# A nanobody against a Haloferax cupin

The target is the Cupin type-2 domain-containing protein from Haloferax sulfurifontis.

Target sequence: MVEHAALADLPPVMHASVFETDRPKTVRLRLEAGDEVPAHSHPGFDIVFHVVDGRMELTLDGETHEVAAGELMRFGGDRDISPRAPVDCSAVLVFAPTADD

Starting nanobody, numbered sequentially along the chain: QVQLQESGGGLVQAGGSLRLSCAASGRTYSIYAIGWFRQAPGKEREFVAAIEWSSGSTKYVDSVKGRFTISRDNSKNTVYLEMNSLKPEDTAVYYCGAIVVFPLDPSDEEKYDYWGQGTQVTVSS

In silico complex, binder last:
């Protein structure tokens, strides 16, 4: 099955599922200026984090990275992860299961 | 911050019905999902049902399928668990929880960021 989605059609909530499939799970994260997602982790996954509008400050295990529109980061989900929005921003996140190796 | 308050628990005879409510307040736009869990005395807390905030997609544990229905009223920021055909085995403290970070499995208790205090459901034989 092939799924097709437009980010503009997603509801105005913080986390919106982009596709019905969860393999891979794809989420649009939308933050308003001043928003912060509490620190959390996704063990068993690698995460591709693609900022599409604005910019985000992504804190990984207490170390902060600025990610601007058009930029991507990839990191392991076993870290403490906390995105923060200095401005209104959005990103697309893809959760790839780590191999059993 | 998200705050959750359960209500609607009580004592009911086997075969009876109850409706539990989970009222959310605070930064409710950040909620990804609301789930219900239950804990019987001496047992681990177990998953019952969950609903995804934006899509309305639901998940149930097999033992309650066809008897329990989870739903959401967007205008009231409240999730309901309608429990029908209750059995003594359903006796437990029922907790609602909220996920504000995206989980891959809403049945995983460890993914829940906020919890209510619980409401007792007792089903007499």
């Amino acid at each position: 099955m092939v799924e097709h989605a437009a980010l503009a059609d997603l509801p105005p909530v913080m986390h919106a599922s982009v596709f019905e499939t969860d393999r891979p799970k794809t989420v649009r994260l939308r933050l308003e200026a001043g928003d912060e997602v509490p620190a959390h982790s996704h063990p068993g996954f690698d995460i591709v984090f693609h900022v599409v509008d604005g910019r985000m400050e992504l804190t990984l295990d207490g170390e902060t990275h600025e990610v601007a529109a058009g930029e991507l980061m990839r990191f392991g989900g076993d870290r403490d992860i906390s995105p923060r929005a200095p401005v209104d921003c959005s990103a697309v996140l893809v959760f790839a299961p780590t191999a059993d190796d | 911050q998200v705050q959750l308050q359960e209500s609607g628990g009580g004592l009911v005879q086997a075969g009876g019905s109850l409706r539990l409510s989970c009222a959310a307040s605070g930064r409710t736009y950040s909620i990804y999902a609301i789930g219900w869990f239950r804990q019987a005395p001496g047992k681990e807390r177990e998953f019952v049902a969950a609903i995804e905030w934006s899509s309305g997609s639901t998940k149930y544990v097999d033992s309650v399928k066809g008897r329990f229905t989870i739903s959401r009223d967007n205008s009231k920021n409240t999730v309901y668990l309608e429990m029908n055909s209750l059995k003594p085995e359903d006796t437990a403290v029922y907790y609602c929880g909220a996920i504000v970070v995206f989980p891959l499995d809403p049945s995983d208790e460890e993914k829940y960021d906020y919890w209510g205090q619980g409401t007792q459901v007792t089903v007499s034989s």

All structures and outcomes described here are computed predictions, and none was measured in an experiment.

## The three binding loops

Trial 1 mutated the binder's Tyr32 to His in CDR1, Ser54 to Tyr in CDR2 and Val101 to Ile in CDR3. Predicted binding was reduced. Tyr32 had grazed target His15, Ser17 and Lys25, Ser54 had lain loosely against target Pro11, Val13 and His15, and Val101 had packed on target His40. The variant had no reliable placement, so although two side chains grew, crowding was only a possible cause.

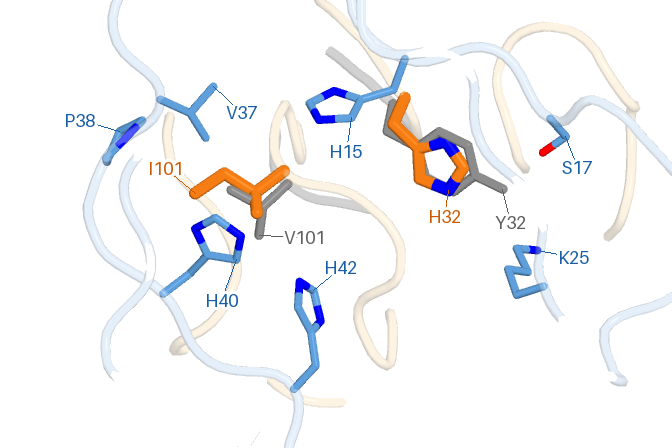
Val101 to Ile and Tyr32 to His near target His15, Lys25 and His40, with old side chains gray, new ones orange and target residues blue. Each close-up shows one of several predicted models, with close polar atoms joined by dashes; the discussion ignores those that don't recur across predictions.

Trial 2 combined Glu52 to Leu in CDR2 with Val100 to Met and Leu104 to Phe in CDR3, and the modelled interface deteriorated. Glu52 had hydrogen-bonded to target Ser17, which a leucine side chain cannot do. Val100 had bonded through its backbone to target His15, and Leu104 had rested on target Lys25 and Phe45. No dependable pose emerged to separate the three effects.

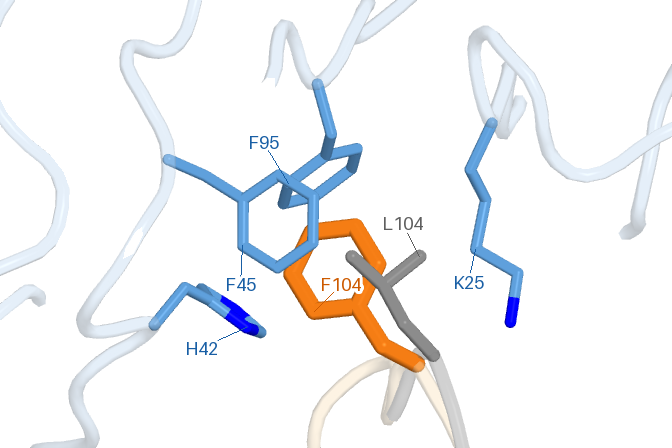
Leu104 to Phe beside target Lys25, His42, Phe45 and Phe95.

Trial 3 changed Phe102 to Thr in CDR3, leaving predicted affinity about the same. The phenylalanine had packed on target His15, Lys25, Val27 and Phe95, with a backbone hydrogen bond to target His42. Threonine kept only the Val27 contact, while binder Tyr32 gained a hydrogen bond to target Lys25 that may have offset the loss.

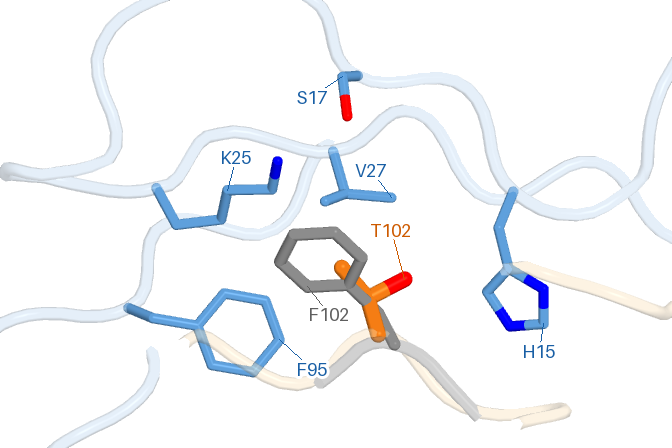
Phe102 to Thr among target His15, Lys25, Val27 and Phe95.

In trial 4, two CDR1 mutations, Arg27 to His and Tyr32 to Gln, were together computed to be unfavorable. Arg27 had formed a salt bridge with target Asp35, which the shorter, mostly neutral histidine would struggle to keep. Tyr32 had made only light contact. The variant could not be placed with confidence, and neither mutation could be singled out.

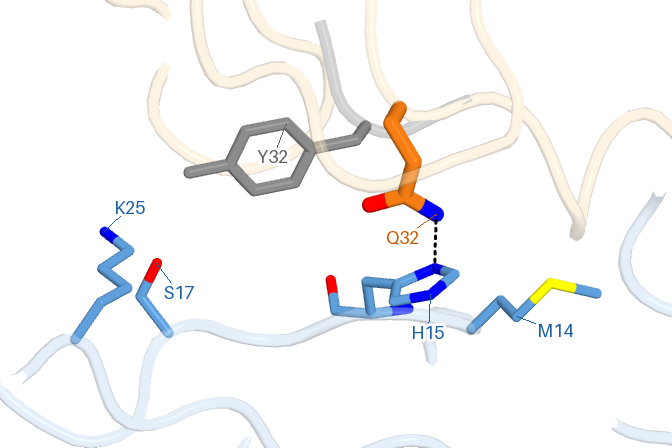
Tyr32 to Gln near target His15, Ser17 and Lys25.

## CDR3 and the surface around target Phe95

Trial 5 mutated Phe102 to Leu, with essentially no effect on predicted binding. Of the ring's contacts, leucine retained only target Phe95, and binder Tyr32 again bonded to target Lys25. Two smaller residues had now matched phenylalanine, suggesting that its broad packing was dispensable.

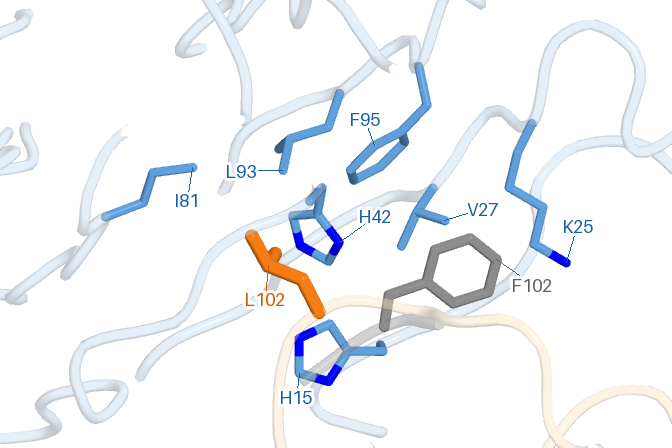
Phe102 to Leu near target Val27, His42 and Phe95.

Trial 6, Val100 to Leu, was computed to be roughly neutral. The backbone hydrogen bond to target His15 survived, and the longer side chain reached target Pro38. Binder Tyr32 gained its bond to target Lys25, but binder Phe102 stopped packing on target His15, so gains and losses may have cancelled. The starting sequence remained the best design so far.

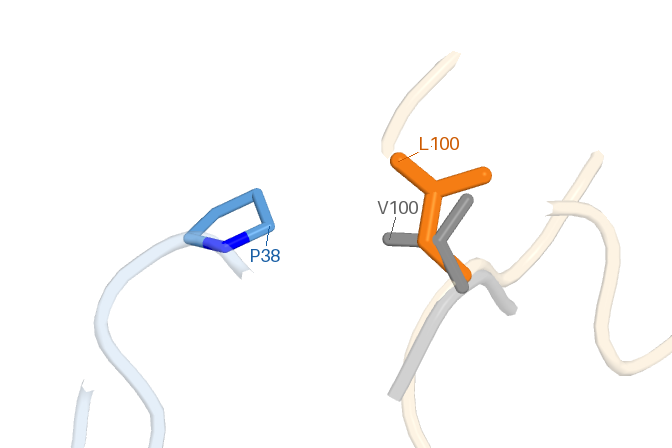
Val100 to Leu beside target Pro38.

Trial 7 replaced Pro103 with Thr, and predicted binding improved. Neither residue touched the target steadily, so contacts did not explain the gain. Proline restricts the backbone, and removing it may have let the neighboring binder residues 102 and 104 settle better. Thr103 was carried forward.

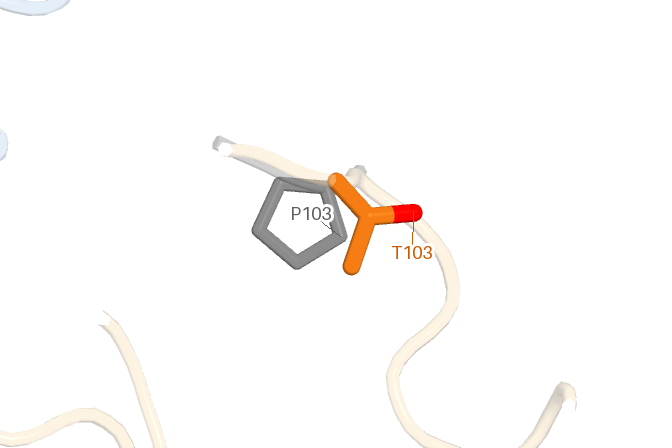
Pro103 to Thr, with no target residue close enough to draw.

Trial 8 repeated Phe102 to Thr, now beside Thr103, and predicted affinity was higher. Phenylalanine had packed on target His15, Lys25, Val27, His42 and Phe95, whereas threonine touched only Phe95. However, binder Ser30 and Val100 gained backbone hydrogen bonds to target His15, and binder Tyr32 bonded to target Lys25. The smaller residue plausibly let the loops sit closer. A mutation that had been neutral with Pro103 thus became part of the best design so far.

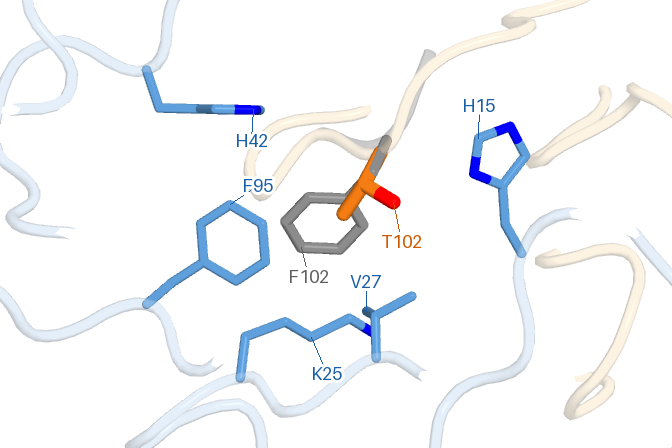
Phe102 to Thr among target His15, Lys25, Val27, His42 and Phe95.

## CDR1 and its neighbors around target Met14 and His15

Trial 9 paired Tyr29 to Val in CDR1 with Ser54 to Phe. The modelled interface deteriorated sharply, leaving no trustworthy pose. Tyr29 had lain across target Pro12, Val13 and Met14, pairing backbones with Met14 and hydrogen-bonding to the backbone of target Arg30. Ser54 had packed on target Ala16 and bonded to the backbone of target Ser17. Both mutations removed a hydroxyl and greatly altered side-chain size, so either could have been responsible.

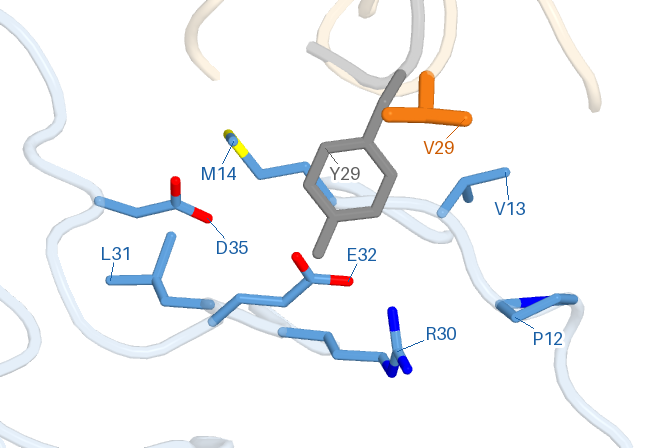
Tyr29 to Val near target Pro12, Val13, Met14 and Arg30.

Trial 10 introduced Tyr32 to Met and Val101 to Leu, a pair expected to hurt badly. Tyr32 had packed on target His15 and Lys25 and bonded to the lysine, while Val101 had fitted against target Val37 and His40. Both replacements were hydrophobic but differently shaped, which may have spoiled the fit. No reliable pose was available to check this.

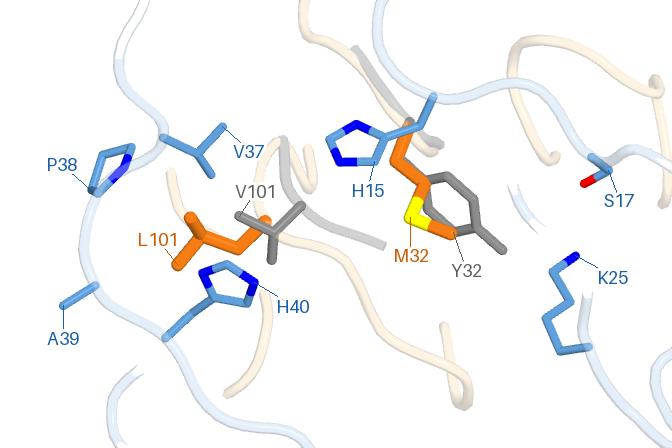
Val101 to Leu and Tyr32 to Met near target His15, Lys25, Val37 and His40.

Trial 11 made the single mutation Tyr32 to Arg, and predicted affinity was much lower. The variant found no settled position on the target. Where tyrosine had packed on target His15 and bonded to target Lys25, a long, positive side chain would probably have been repelled by the lysine.

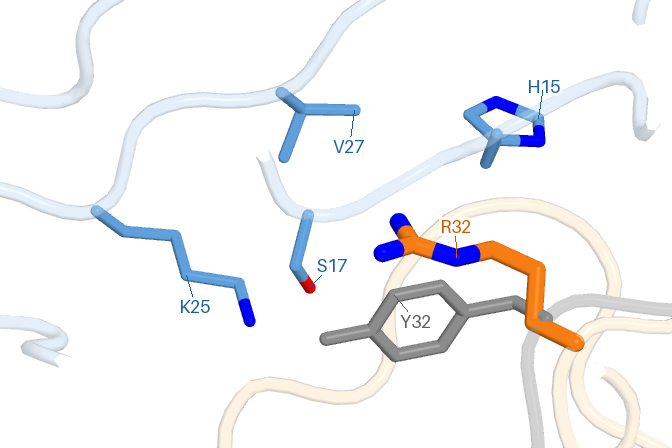
Tyr32 to Arg beside target His15, Ser17 and Lys25.

Trial 12 combined Tyr29 to Leu with Val100 to Leu and was computed to be strongly unfavorable. The binder shifted, and Leu29 kept none of the tyrosine's contacts. Leu100 packed on target Pro38 and His40 but lacked the backbone bond to target His15. Binder Arg27 lost its salt bridge, and binder Ser30 let go of target Met14 and His15. New contacts from binder Ile31 to target Met14 and Pro38, and from binder Thr102 to target His40, did not compensate. Leu100 had been tolerated in an earlier background, making the loss of Tyr29 the likelier cause.

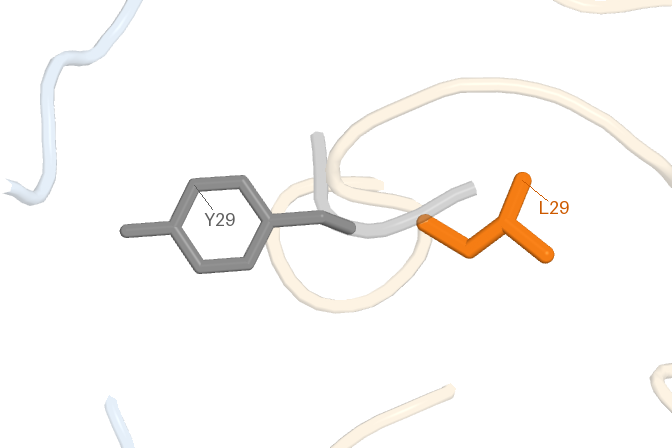
Tyr29 to Leu, with the old binder laid onto the new pose and no target residue close enough to draw.

## Contacts around target Lys25, Asp35 and His40

Trial 13 brought together Tyr32 to Ala, Leu104 to Ile and, also in CDR3, Glu110 to Ser. The modelled interface improved, and all three were kept. Ala32 still touched target His15 but gave up the tyrosine's contacts with target Lys25. Ile104 retained leucine's packing on target Lys25, Phe45 and Phe95 and added His42, while position 110 made no steady contact in either form. Binder Val101 reached target Pro38, and binder Thr102 gained a hydrogen bond to target His15 and a backbone bond to His42. Less bulk at position 32 may have made room for CDR3, though no mutation could be credited individually.

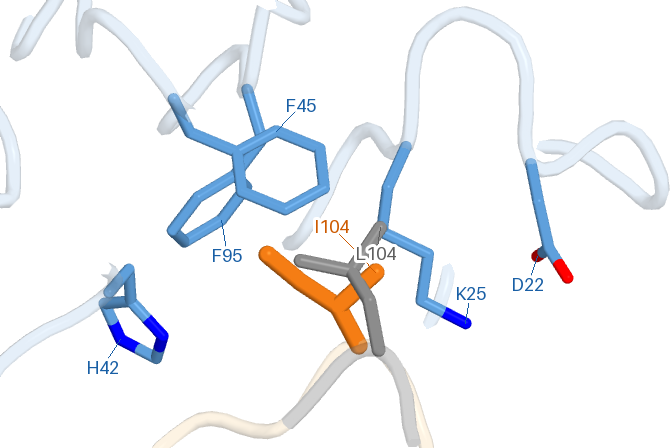
Leu104 to Ile among target Lys25, His42, Phe45 and Phe95.

Trial 14 tested Arg27 to His alone. Predicted binding was greatly reduced, and the complex could not be modelled with confidence. Losing the salt bridge to target Asp35 was the obvious suspect, although it may not have been the whole cause.

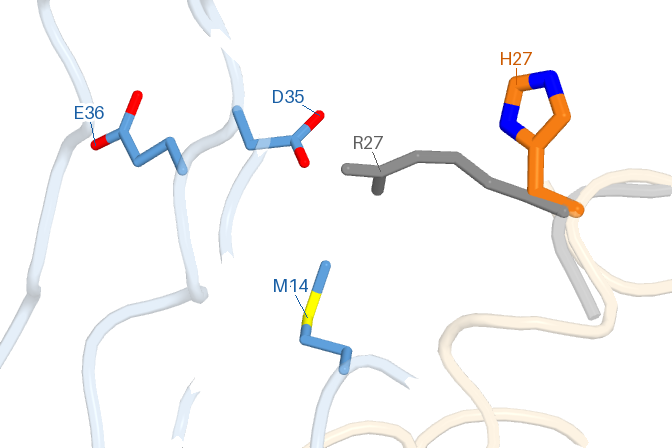
Arg27 to His near target Met14 and Asp35, with the variant laid onto the earlier design's pose.

Trial 15 joined Arg27 to His with Asp113 to Asn in CDR3, a combination expected to help. It became the best design so far, even though His27 only brushed target Met14 and Asp35 and the salt bridge was gone. Neither Asp113 nor Asn113 touched the target steadily, so contacts did not explain the reversal from trial 14. Removing a negative charge along with a positive one might have restored a balance within the binder. Asn113 was never tested with Arg27.

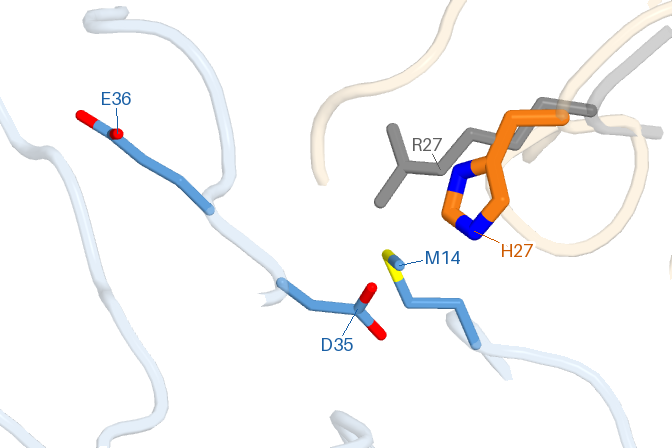
Arg27 to His near target Met14, Asp35 and Glu36.

Trial 16 restored two starting residues, Thr102 to Phe and Ile104 to Leu, and predicted affinity fell steeply. Phe102 kept the packing on target Val27 and Phe95 and added Lys25, but lost threonine's hydrogen bonds to target His15 and His42. Leu104 held target Lys25 and Phe45 but not Phe95, and binder Ser30 lost its backbone bond to target His15. As in trial 8, hydrogen bonds around His15 appeared to matter more than aromatic bulk.

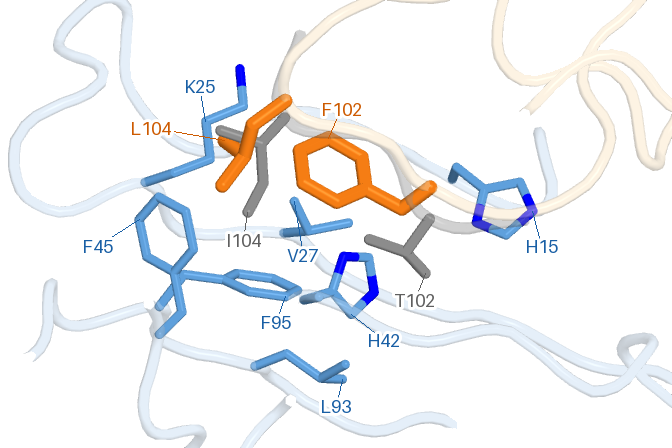
Thr102 to Phe and Ile104 to Leu near target His15, Lys25, Phe45 and Phe95.

Trial 17 mutated His27 to Pro, Glu52 to Pro and Ile104 to Thr. Together they were computed to be highly unfavorable, with no credible pose. His27 had contributed little contact, but Glu52 had formed a hydrogen bond to target Ser17 and a salt bridge with target Lys25. Ile104 had packed on target Lys25, Phe45 and Phe95, a largely nonpolar surface less suited to threonine. The prolines could also have distorted their loops.

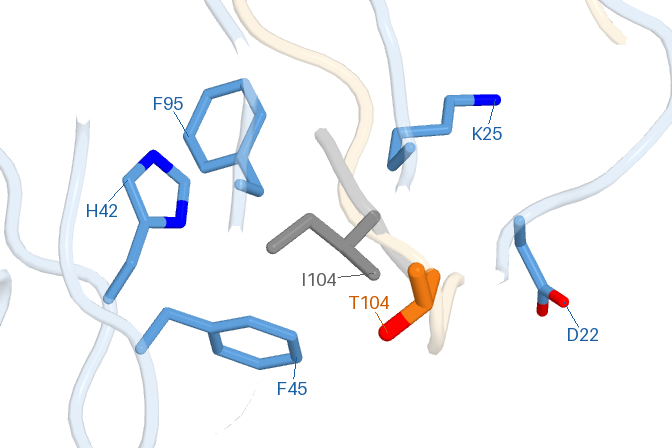
Ile104 to Thr near target Lys25, Phe45 and Phe95, with the variant laid onto the earlier design's pose.

Trial 18 made Tyr29 to Ser, Val101 to Asp and, in CDR3, Lys111 to His. The modelled interface deteriorated severely, and no stable placement was found. Serine lacked the ring that had covered target Pro12 to Met14. Aspartate put a charge where valine had packed on target Val37, Pro38 and His40, and histidine may have been too short to keep the lysine's bond to the backbone of target Ser41. Any of these could have contributed.

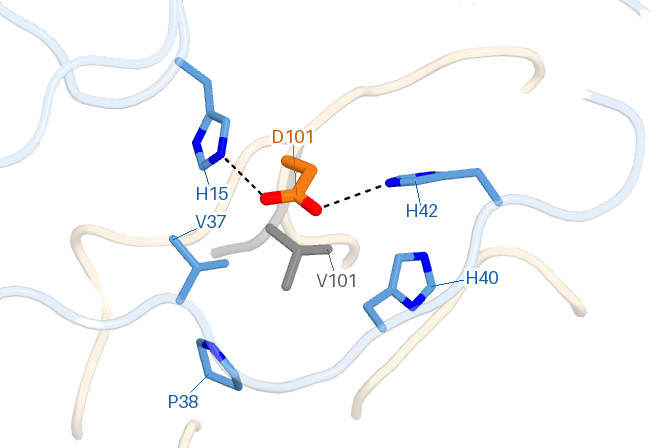
Val101 to Asp near target Val37, Pro38 and His40.

## The whole interface

The best design overall came from trial 15, and its predicted binding was much improved over the start, with a confidently modelled interface. It carried Arg27 to His, Tyr32 to Ala, Phe102 to Thr, Pro103 to Thr, Leu104 to Ile, Glu110 to Ser and Asp113 to Asn.

Final sequence: QVQLQESGGGLVQAGGSLRLSCAASGHTYSIAAIGWFRQAPGKEREFVAAIEWSSGSTKYVDSVKGRFTISRDNSKNTVYLEMNSLKPEDTAVYYCGAIVVTTIDPSDESKYNYWGQGTQVTVSS

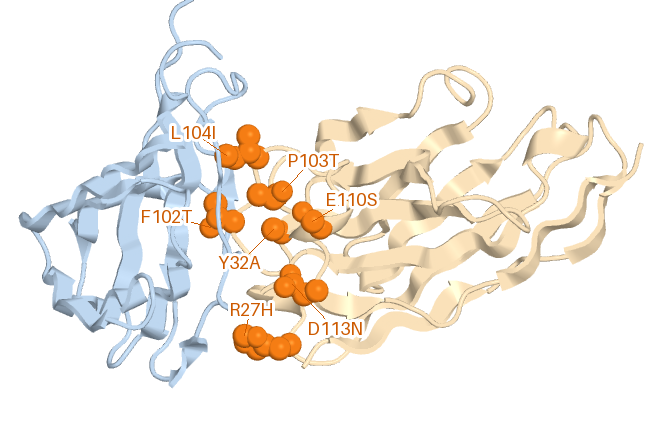
The final complex, with the target pale blue, the binder pale orange and side chains that differ from the start as orange spheres.

The predictions favored a binder that gripped the target from Pro12 to Ser17. Binder Tyr29 supplied a ring and a hydroxyl there, Trp53 packed on target Val13, and the small Ser54 met target Ala16 and Ser17. Target His15 was central, making hydrogen bonds with binder Ser30, Val100 and Thr102 and packing against the small Ala32. The acidic binder Glu52 suited target Ser17 and Lys25.

In CDR3, the predictions favored compact, branched side chains: Val101 against target Val37, Pro38 and His40, Thr102 against target Val27 and Phe95, and Ile104 against target Lys25, Phe45 and Phe95. Binder Lys111 reached the backbone of target Ser41, and threonine was preferred to proline at binder position 103.

The clearest changes to avoid were arginine at binder position 32, His27 without Asn113, and a return to Phe102 with Leu104. Every variant that replaced binder Tyr29, Glu52, Ser54 or Val101 also had lower predicted affinity, although each carried other mutations as well.